Scientist: What stands out at this site is an arginine in a target loop, its long, charged side chain touched by several binder residues. The target is a bacterial transcriptional regulator of the BadM/Rrf2 family, and the binder is a nanobody, numbered sequentially along its chain.

The target sequence is: MKINMETDYALRIMRCIAGRDSVTDAKTVSELVGVSLRFTLKILGKLTAGGVLLSHKGANGGYELSRPADRITMRQIIEIIDGPLVISRCLSENFVCRHENGTDSCDCFFNRVFDEINMTIAAKLDSVTIADAVIGRERAN

The starting nanobody is: QVQLQESGGGLVQAGGSLRLSCAASGSTVSTNVITWYRQAPGKQREWVATMEISIPPQYASSVEGRFTLSRDNAKNTVYLQMNSLKPEDTAVYYCNLGEGGDQYWGQGTQVTVSS

A model of the two together, with the target as the first chain:
């Protein structure tokens, strides 16, 4: 699994917005995160469509969190940008793991291991909220 | 063009129940995130619940255990079942659909919970 640049910036954008008390325009987000305005707008659009941001039009427009920062997880943001978290075929839509005699296949041993790893990663990402990211940044400085 | 219509609001006694509906046209509820908000007079809009795509629905702590989201794909409608209603739940309830970087809002439905 490899976190792409877009996903990394989406996490930083969410932390940036969560750390502010007011609706924040795209230009301000772009400047604070250090990402081009065009790329910032693309990511903000995806995050808005994914339901973690609200957008507001007009002179006082911009973006704010759709819900409290402690109810938005890293997993949610990653899946909005990069799609479902799937490390192994057994999490794919078309994979079926069966035993030859009507139970799970013995050939599924490695897929079961990957499924356990995937579940562990998903659980960790579910446990880290945007609120944690705001607090963690402050402590690291 | 995406349109959302809320319905099912009304006046109810404390402890009672209501079911709100958010019917969509021009988009599908099965492939998009649907969020309920509420706004009481003189207060800021408050997040209530989100019907997610791949994970279980999420609820604000103030309504968790009392409110339940469900979806009927054949009717292209999301429901908010509201049980054990309290006067504090009195508000206009809005549904929101996010698609393709845009947001769409319904007109809202009034819920009034009398003591």
């Amino acid at each position: 699994m490899k976190i792409n640049m877009e996903t990394d910036y989406a996490l930083r954008i969410m932390r940036c917005i969560a750390g502010r008390d007011s609706v924040t325009d795209a230009k301000t987000v772009s400047e604070l995160v250090g990402v081009s305005l065009r790329f910032t707008l693309k990511i903000l659009g995806k995050l808005t469509a994914g339901g973690v941001l609200l957008s507001h039009k007009g002179a006082n427009g911009g973006y704010e969190l759709s819900r409290p920062a402690d109810r938005i997880t890293m997993r949610q943001i990653i899946e909005i940008i990069d799609g479902p978290l799937v490390i192994s075929r057994c999490l794919s839509e078309n994979f079926v793991c069966r035993h030859e005699n009507g139970t799970d296949s013995c050939d599924c041993f490695f897929n079961r291991v990957f499924d356990e790893i995937n579940m562990t990663i998903a659980a960790k990402l579910d446990s880290v909220t945007i609120a944690d990211a705001v607090i963690g940044r402050e402590r690291a400085n | 063009q995406v349109q959302l219509q809320e319905s099912g609001g009304g006046l109810v006694q404390a402890g009672g129940s209501l079911r709100l509906s958010c019917a969509a046209s021009g988009s599908t509820v099965s492939t998009n995130v649907i969020t309920w908000y509420r706004q009481a007079p003189g207060k800021q809009r408050e997040w209530v619940a989100t019907m997610e795509i791949s994970i279980p629905p999420q609820y604000a702590s103030s309504v968790e255990g009392r409110f339940t989201l469900s979806r009927d794909n054949a009717k292209n409608t999301v429901y908010l079942q509201m049980n054990s209603l309290k006067p504090e739940d009195t508000a206009v309830y809005y549904c929101n659909l996010g698609e393709g970087g845009d947001q769409y809002w319904g007109q809202g439905t009034q819920v009034t919970v009398s003591s």

Colleague: That is the target's Arg67, which meets the binder's Trp47, Thr50 and Glu52. Nearby, the target's Leu54 lies against binder residues Tyr37, Gln103 and Trp105. The structures and the effects on binding are all computational predictions, not experimental measurements. Each step is compared with the incumbent, the best design so far.

Scientist: Take the binder's Gly101 to Pro, in CDR3. The glycine just brushes the target's Gly45, Thr48 and Ala49. What happens?

Colleague: The modelled interaction gets much weaker, and the variant has no reliable pose. Proline restricts the backbone and removes its amide hydrogen, so the loop may be unable to keep its shape beside this target helix.

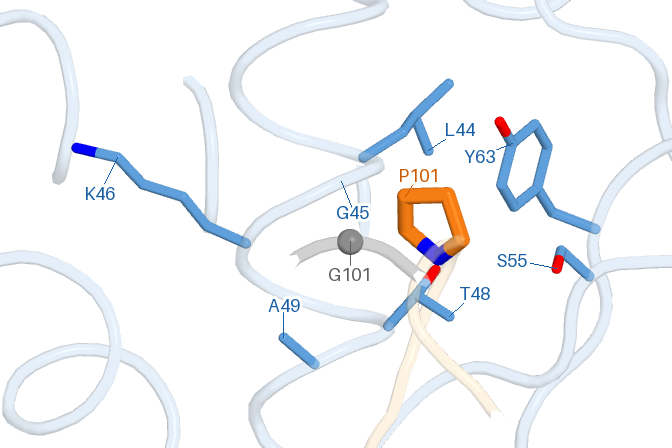
Gly101 to Pro, laid onto the earlier pose near Gly45, Thr48 and Ala49, with the old side chain gray, the new one orange and target residues blue. Only one of the repeated predictions is pictured each time, with dashes for its possible hydrogen bonds; the text follows the consensus of the predictions, so the two can differ.

Scientist: Next door, Gly100 grazes the target's Ala49. What about Gly100 to Tyr?

Colleague: The modelled interaction is essentially unchanged. The tyrosine rests against the target's Gly45 and Lys46, so there seems to be room for a ring, but the added contact brings no clear gain. The incumbent stays.

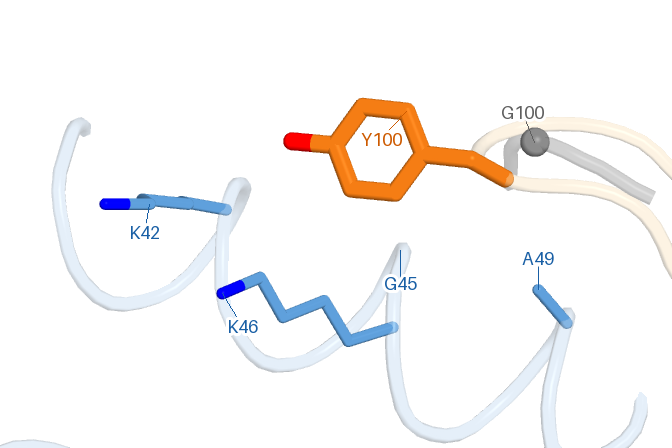
Gly100 to Tyr beside the target's Gly45, Lys46 and Ala49.

Scientist: In CDR2, Thr50 sits against the target's Arg67. How does Thr50 to Phe fare?

Colleague: It is expected to hurt, and the binder can't be placed with confidence. Aromatic rings often pair well with arginine, but this position may lack the space for one.

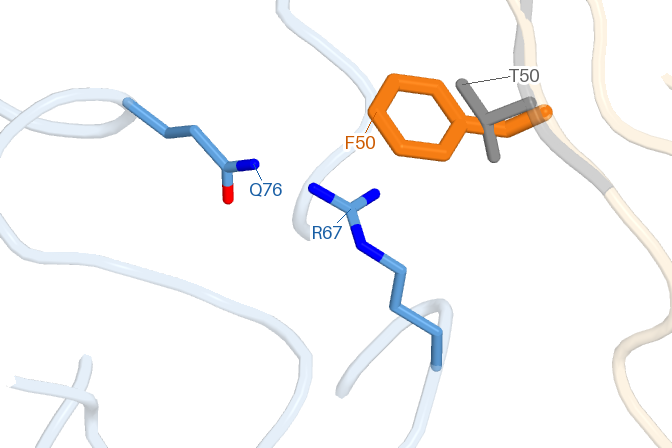
Thr50 to Phe with the target's Arg67 and Gln76.

Scientist: And Thr50 to Glu, putting a negative charge where the threonine touches that arginine?

Colleague: The modelled interaction gets far weaker, again without a dependable pose. Opposite charges need suitable geometry to pair. Glutamate is longer than threonine and costly to shield from water, and the binder's Glu52 already partners Arg67.

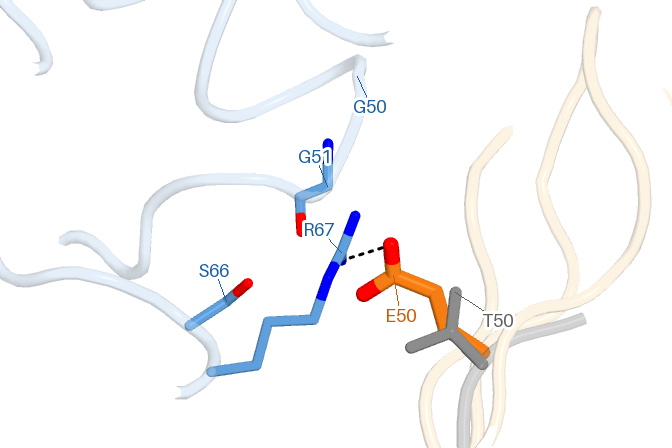
Thr50 to Glu near the target's Gly50, Gly51 and Arg67.

Scientist: The binder's Asn96, in CDR3, makes only faint contact with the target's Leu54. What does Asn96 to Asp do?

Colleague: That mutation is expected to hurt, and the pose becomes uncertain. The shape hardly changes, so the likely trouble is a charge beside a hydrophobic leucine, or the loss of the amide's hydrogen-bond donor.

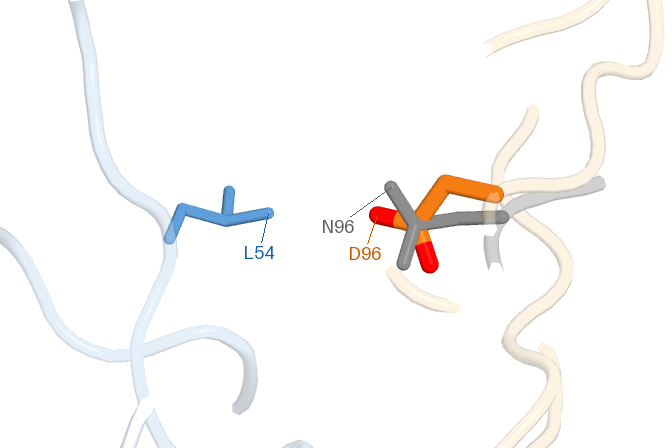
Asn96 to Asp next to the target's Leu54.

Scientist: Gly98, in the same loop, lightly touches the target's Ala49. How about Gly98 to Glu?

Colleague: A much weaker modelled interaction results, with no trustworthy placement. Glycine may be needed to let the loop approach the helix closely, or to adopt backbone angles that other residues find difficult.

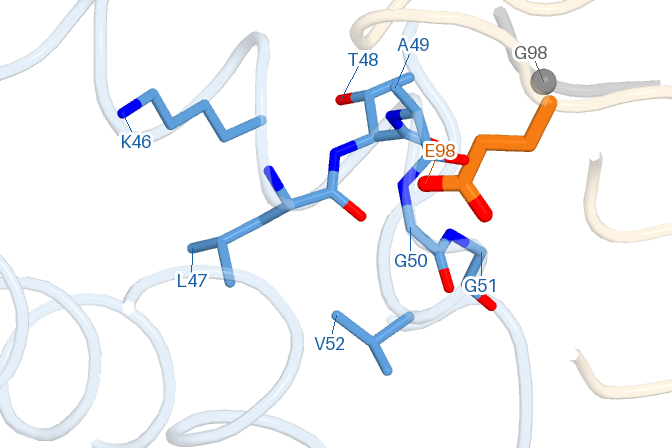
Gly98 to Glu, laid onto the earlier pose beside the target's Thr48, Ala49 and Gly50.

Scientist: The binder's Gln103 lies against the target's Thr48 and Leu54 and hydrogen-bonds to the backbone of Leu53 and Ser55. What comes of Gln103 to Phe?

Colleague: It is expected to hurt badly, and no convincing pose emerges. Phenylalanine's side chain cannot make those hydrogen bonds. The backbone of this target strand probably needs a polar partner, and the ring may also be too bulky.

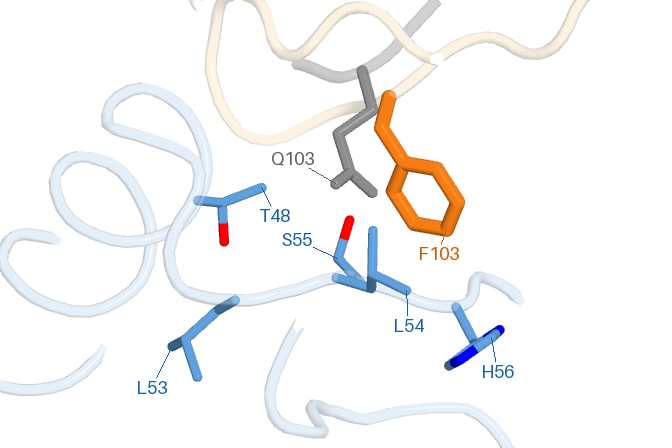
Gln103 to Phe at the target's Thr48, Leu53, Leu54 and Ser55.

Scientist: Back at the binder's Asn96, with its glancing contact to the target's Leu54, what about Asn96 to Phe?

Colleague: The modelled interaction weakens sharply, leaving the pose unresolved. A hydrophobic neighbor evidently isn't enough to make a ring welcome. Since aspartate also loses, the position may need something both compact and neutral.

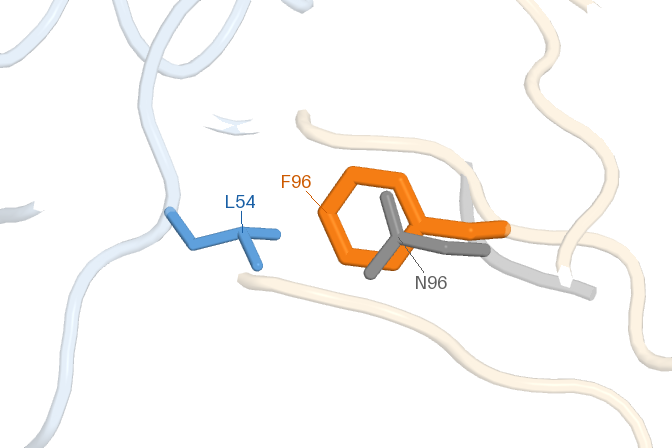
Asn96 to Phe next to the target's Leu54.

Scientist: In CDR2, Tyr59 uses its backbone to hydrogen-bond with the target's Arg71. What follows from Tyr59 to Gln?

Colleague: The modelled interaction stays about level. Glutamine keeps that bond, as a main-chain contact would allow. The binder's Ser54 also gains a hydrogen bond to the target's Glu79, without evident benefit.

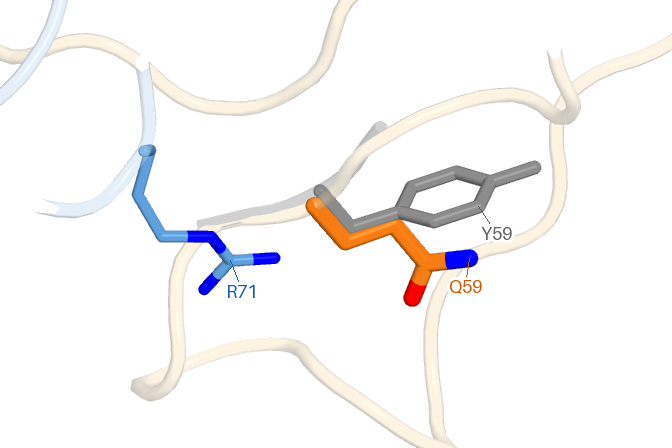
Tyr59 to Gln with the target's Arg71.

Scientist: In the incumbent, that Ser54 only skims the target's Glu79. And Ser54 to Thr?

Colleague: It is expected to make little difference. Threonine hydrogen-bonds to Glu79, but such a bond may merely replace ones with water. The mutation isn't carried forward.

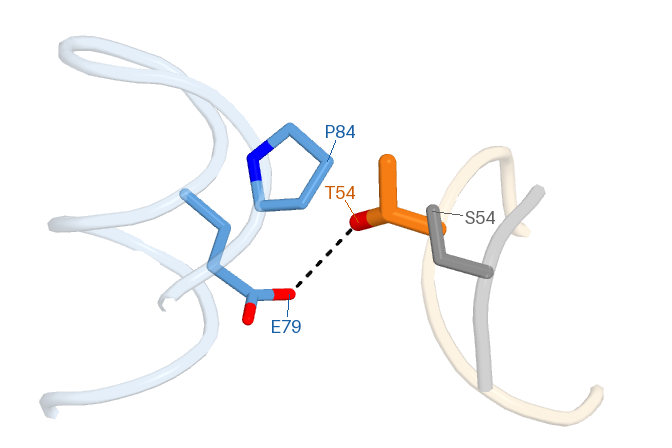
Ser54 to Thr near the target's Glu79 and Pro84.

Scientist: Returning to the binder's Gly98 and its slight contact with the target's Ala49, what does Gly98 to Arg give?

Colleague: The modelled interaction gets weaker, with no secure pose. Long side chains of either charge lose here, which suggests a need for glycine's small size or flexibility.

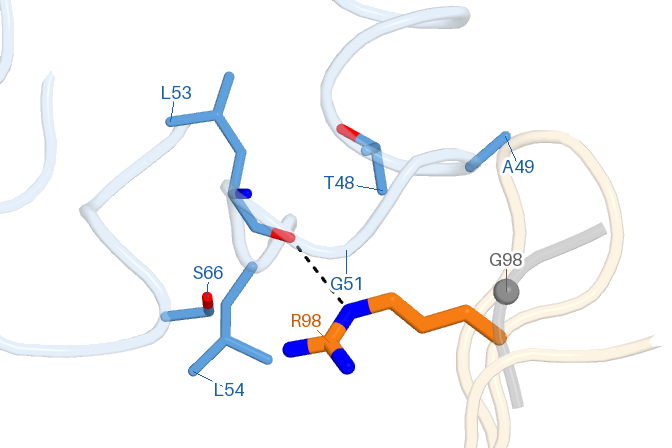
Gly98 to Arg near the target's Thr48, Ala49 and Leu54.

Scientist: What about Tyr59 to His, where the binder's backbone bonds to the target's Arg71?

Colleague: There is no appreciable change in the modelled interaction. The backbone bond survives with the smaller ring, so the tyrosine side chain seems to contribute little.

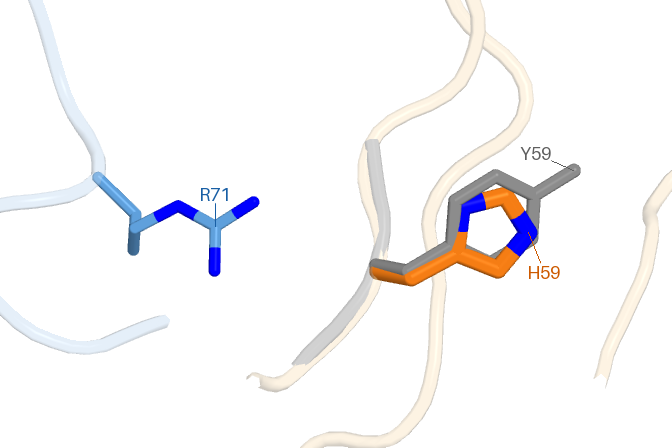
Tyr59 to His with the target's Arg71.

Scientist: And Tyr59 to Asp, placing an acid at that same backbone contact with Arg71?

Colleague: The expected effect is roughly neutral. The backbone bond persists and no salt bridge appears, while the binder's Tyr37 loses its hydrogen bond to the backbone of the target's Ser66. Position 59 seems to work through its main chain, and the incumbent keeps tyrosine.

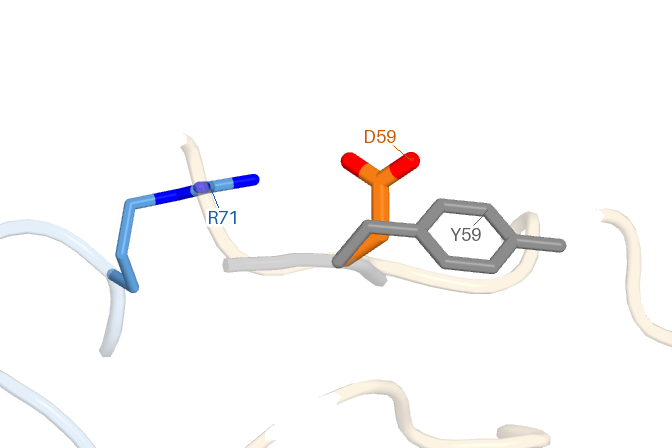
Tyr59 to Asp with the target's Arg71.

Scientist: The binder's Thr50 still rests on the target's Arg67. How does Thr50 to Tyr turn out?

Colleague: It is expected to hurt a great deal, and the pose is unreliable. Phenylalanine, glutamate and tyrosine are all larger than threonine, so crowding is the simplest explanation that covers them.

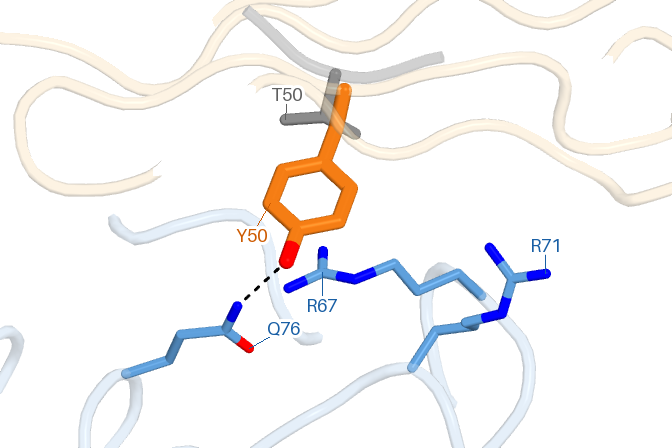
Thr50 to Tyr among the target's Arg67, Arg71 and Gln76.

Scientist: Ile55, in CDR2, leans on the target's Gln76. What happens with Ile55 to Trp?

Colleague: The modelled interaction gets much stronger, and this becomes the incumbent. Tryptophan lies against the target's Arg75 and Glu79, whose long side chains plausibly offer a broad surface for the ring. CDR3 contacts shift too: Gly101 gains a backbone hydrogen bond to the target's Ser55, and Asp102 a salt bridge to its Lys57, while Gln103 loses its bond to the Leu53 backbone. Some of the gain may therefore come from the binder settling differently.

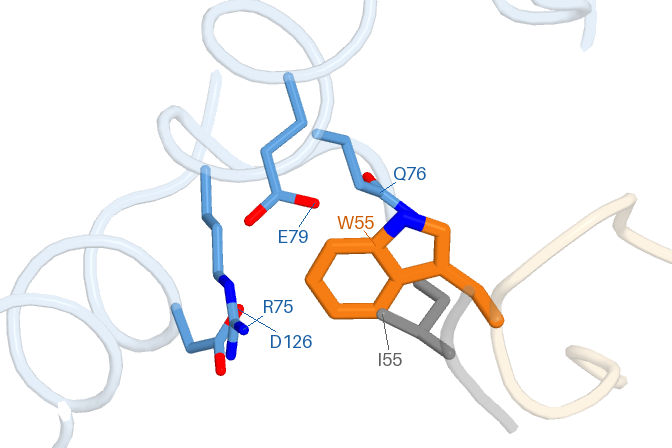
Ile55 to Trp beside the target's Arg75, Gln76 and Glu79.

Scientist: With Trp55 in place, consider Glu52 to Phe. The binder's glutamate forms a salt bridge with the target's Arg67.

Colleague: That is expected to help, and it gives a new incumbent. Phenylalanine now lies against Arg67, and the binder's Thr50 no longer does. The binder's Gln58 gains hydrogen bonds to the target's Gln76 and the backbone of Arg71. A ring can engage arginine's flat, charged end and is easier to strip of water than a carboxylate, which may outweigh the lost salt bridge.

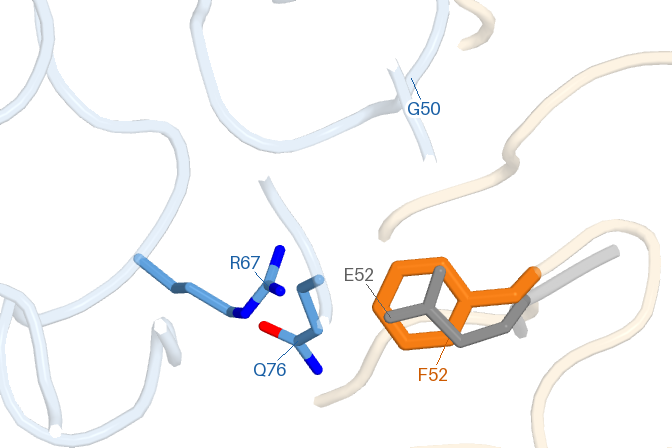
Glu52 to Phe with the target's Gly50, Arg67 and Gln76.

Scientist: In this incumbent, Val33 of CDR1 fits against the target's Gly51. What about Val33 to Leu?

Colleague: The modelled interaction becomes far weaker. Leucine only grazes the target's Ala49, Gly50 and Gly51. In CDR3, Gly101 loses its bond to the target's Ser55, Asp102 its salt bridge to Lys57, and Gln103 its packing against Ser55. A new salt bridge from the binder's Glu64 to the target's Arg71 doesn't compensate. The longer side chain may prop the surfaces apart, so valine stays.

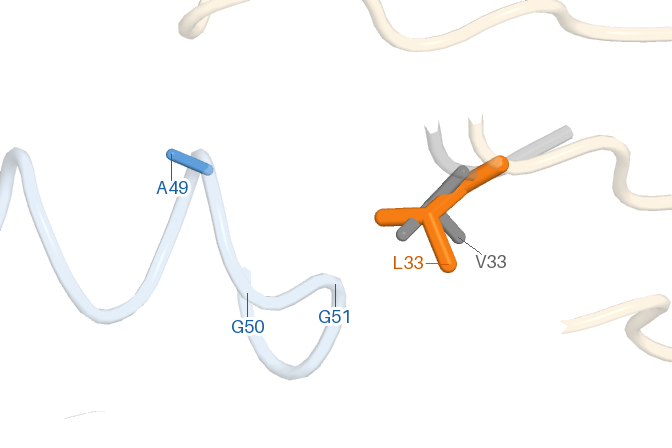
Val33 to Leu facing the target's Ala49, Gly50 and Gly51.

Scientist: The binder's Gln103 now rests against the target's Leu54 and Ser55. What does Gln103 to Asn do?

Colleague: It makes the modelled interaction stronger and is kept. Asparagine still touches Leu54 and hydrogen-bonds to both the backbone and side chain of Ser55. The binder's Tyr37 also settles against the target's Ser66. The shorter side chain probably positions its amide better, preserving the polar chemistry that phenylalanine lacks.

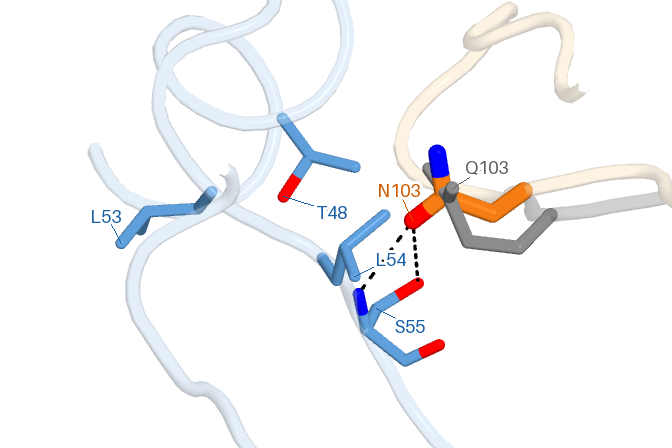
Gln103 to Asn beside the target's Leu53, Leu54 and Ser55.

Scientist: Which design comes out best overall?

Colleague: The one combining Ile55 to Trp, Glu52 to Phe and Gln103 to Asn. Its modelled interaction is much stronger than the starting nanobody's, and its interface is predicted with confidence.

Its sequence is: QVQLQESGGGLVQAGGSLRLSCAASGSTVSTNVITWYRQAPGKQREWVATMFISWPPQYASSVEGRFTLSRDNAKNTVYLQMNSLKPEDTAVYYCNLGEGGDNYWGQGTQVTVSS

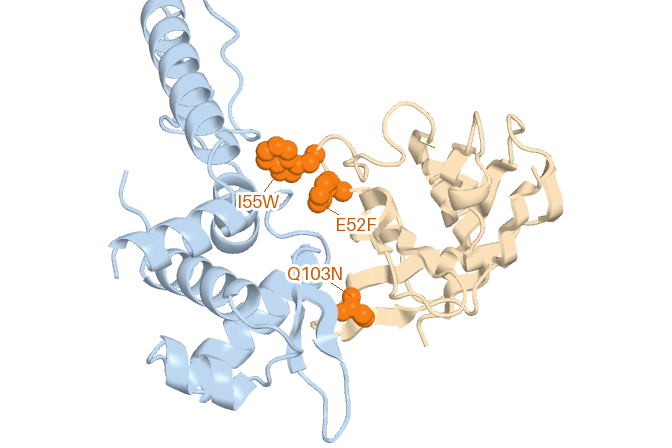
The final complex, with the target pale blue, the binder pale orange and the side chains that differ from the start as orange spheres.

Scientist: So what does this target want from a binder?

Colleague: The predictions favor aromatic rings in particular places. Binder residues Trp47 and Phe52 meet the target's Arg67, with Trp47 also covering Pro68 and Arg71. Trp55, the largest predicted gain, ends up both packing against and hydrogen-bonding to the target's Glu79. Tyr37 and Trp105 cover the target's Leu54, though these framework residues, like Trp47, are never varied here.

Polar contacts complete the site. A short amide at binder position 103 suits the target's Ser55, which the Gly101 backbone also reaches. The binder's Gln58 bonds to the target's Arg67, Gln76 and Arg71 backbone, and its Arg45 pairs with the target's Glu64. Position 59 contributes through its backbone and tolerates varied side chains.

Elsewhere the predictions favor staying small, with Val33, Thr50, Asn96, Gly98 and Gly101 left in the binder. They argue against proline at 101, a ring at 50, 96 or 103, an acid at 50 or 96, long charged side chains at 98, and even the modest extra length of leucine at 33.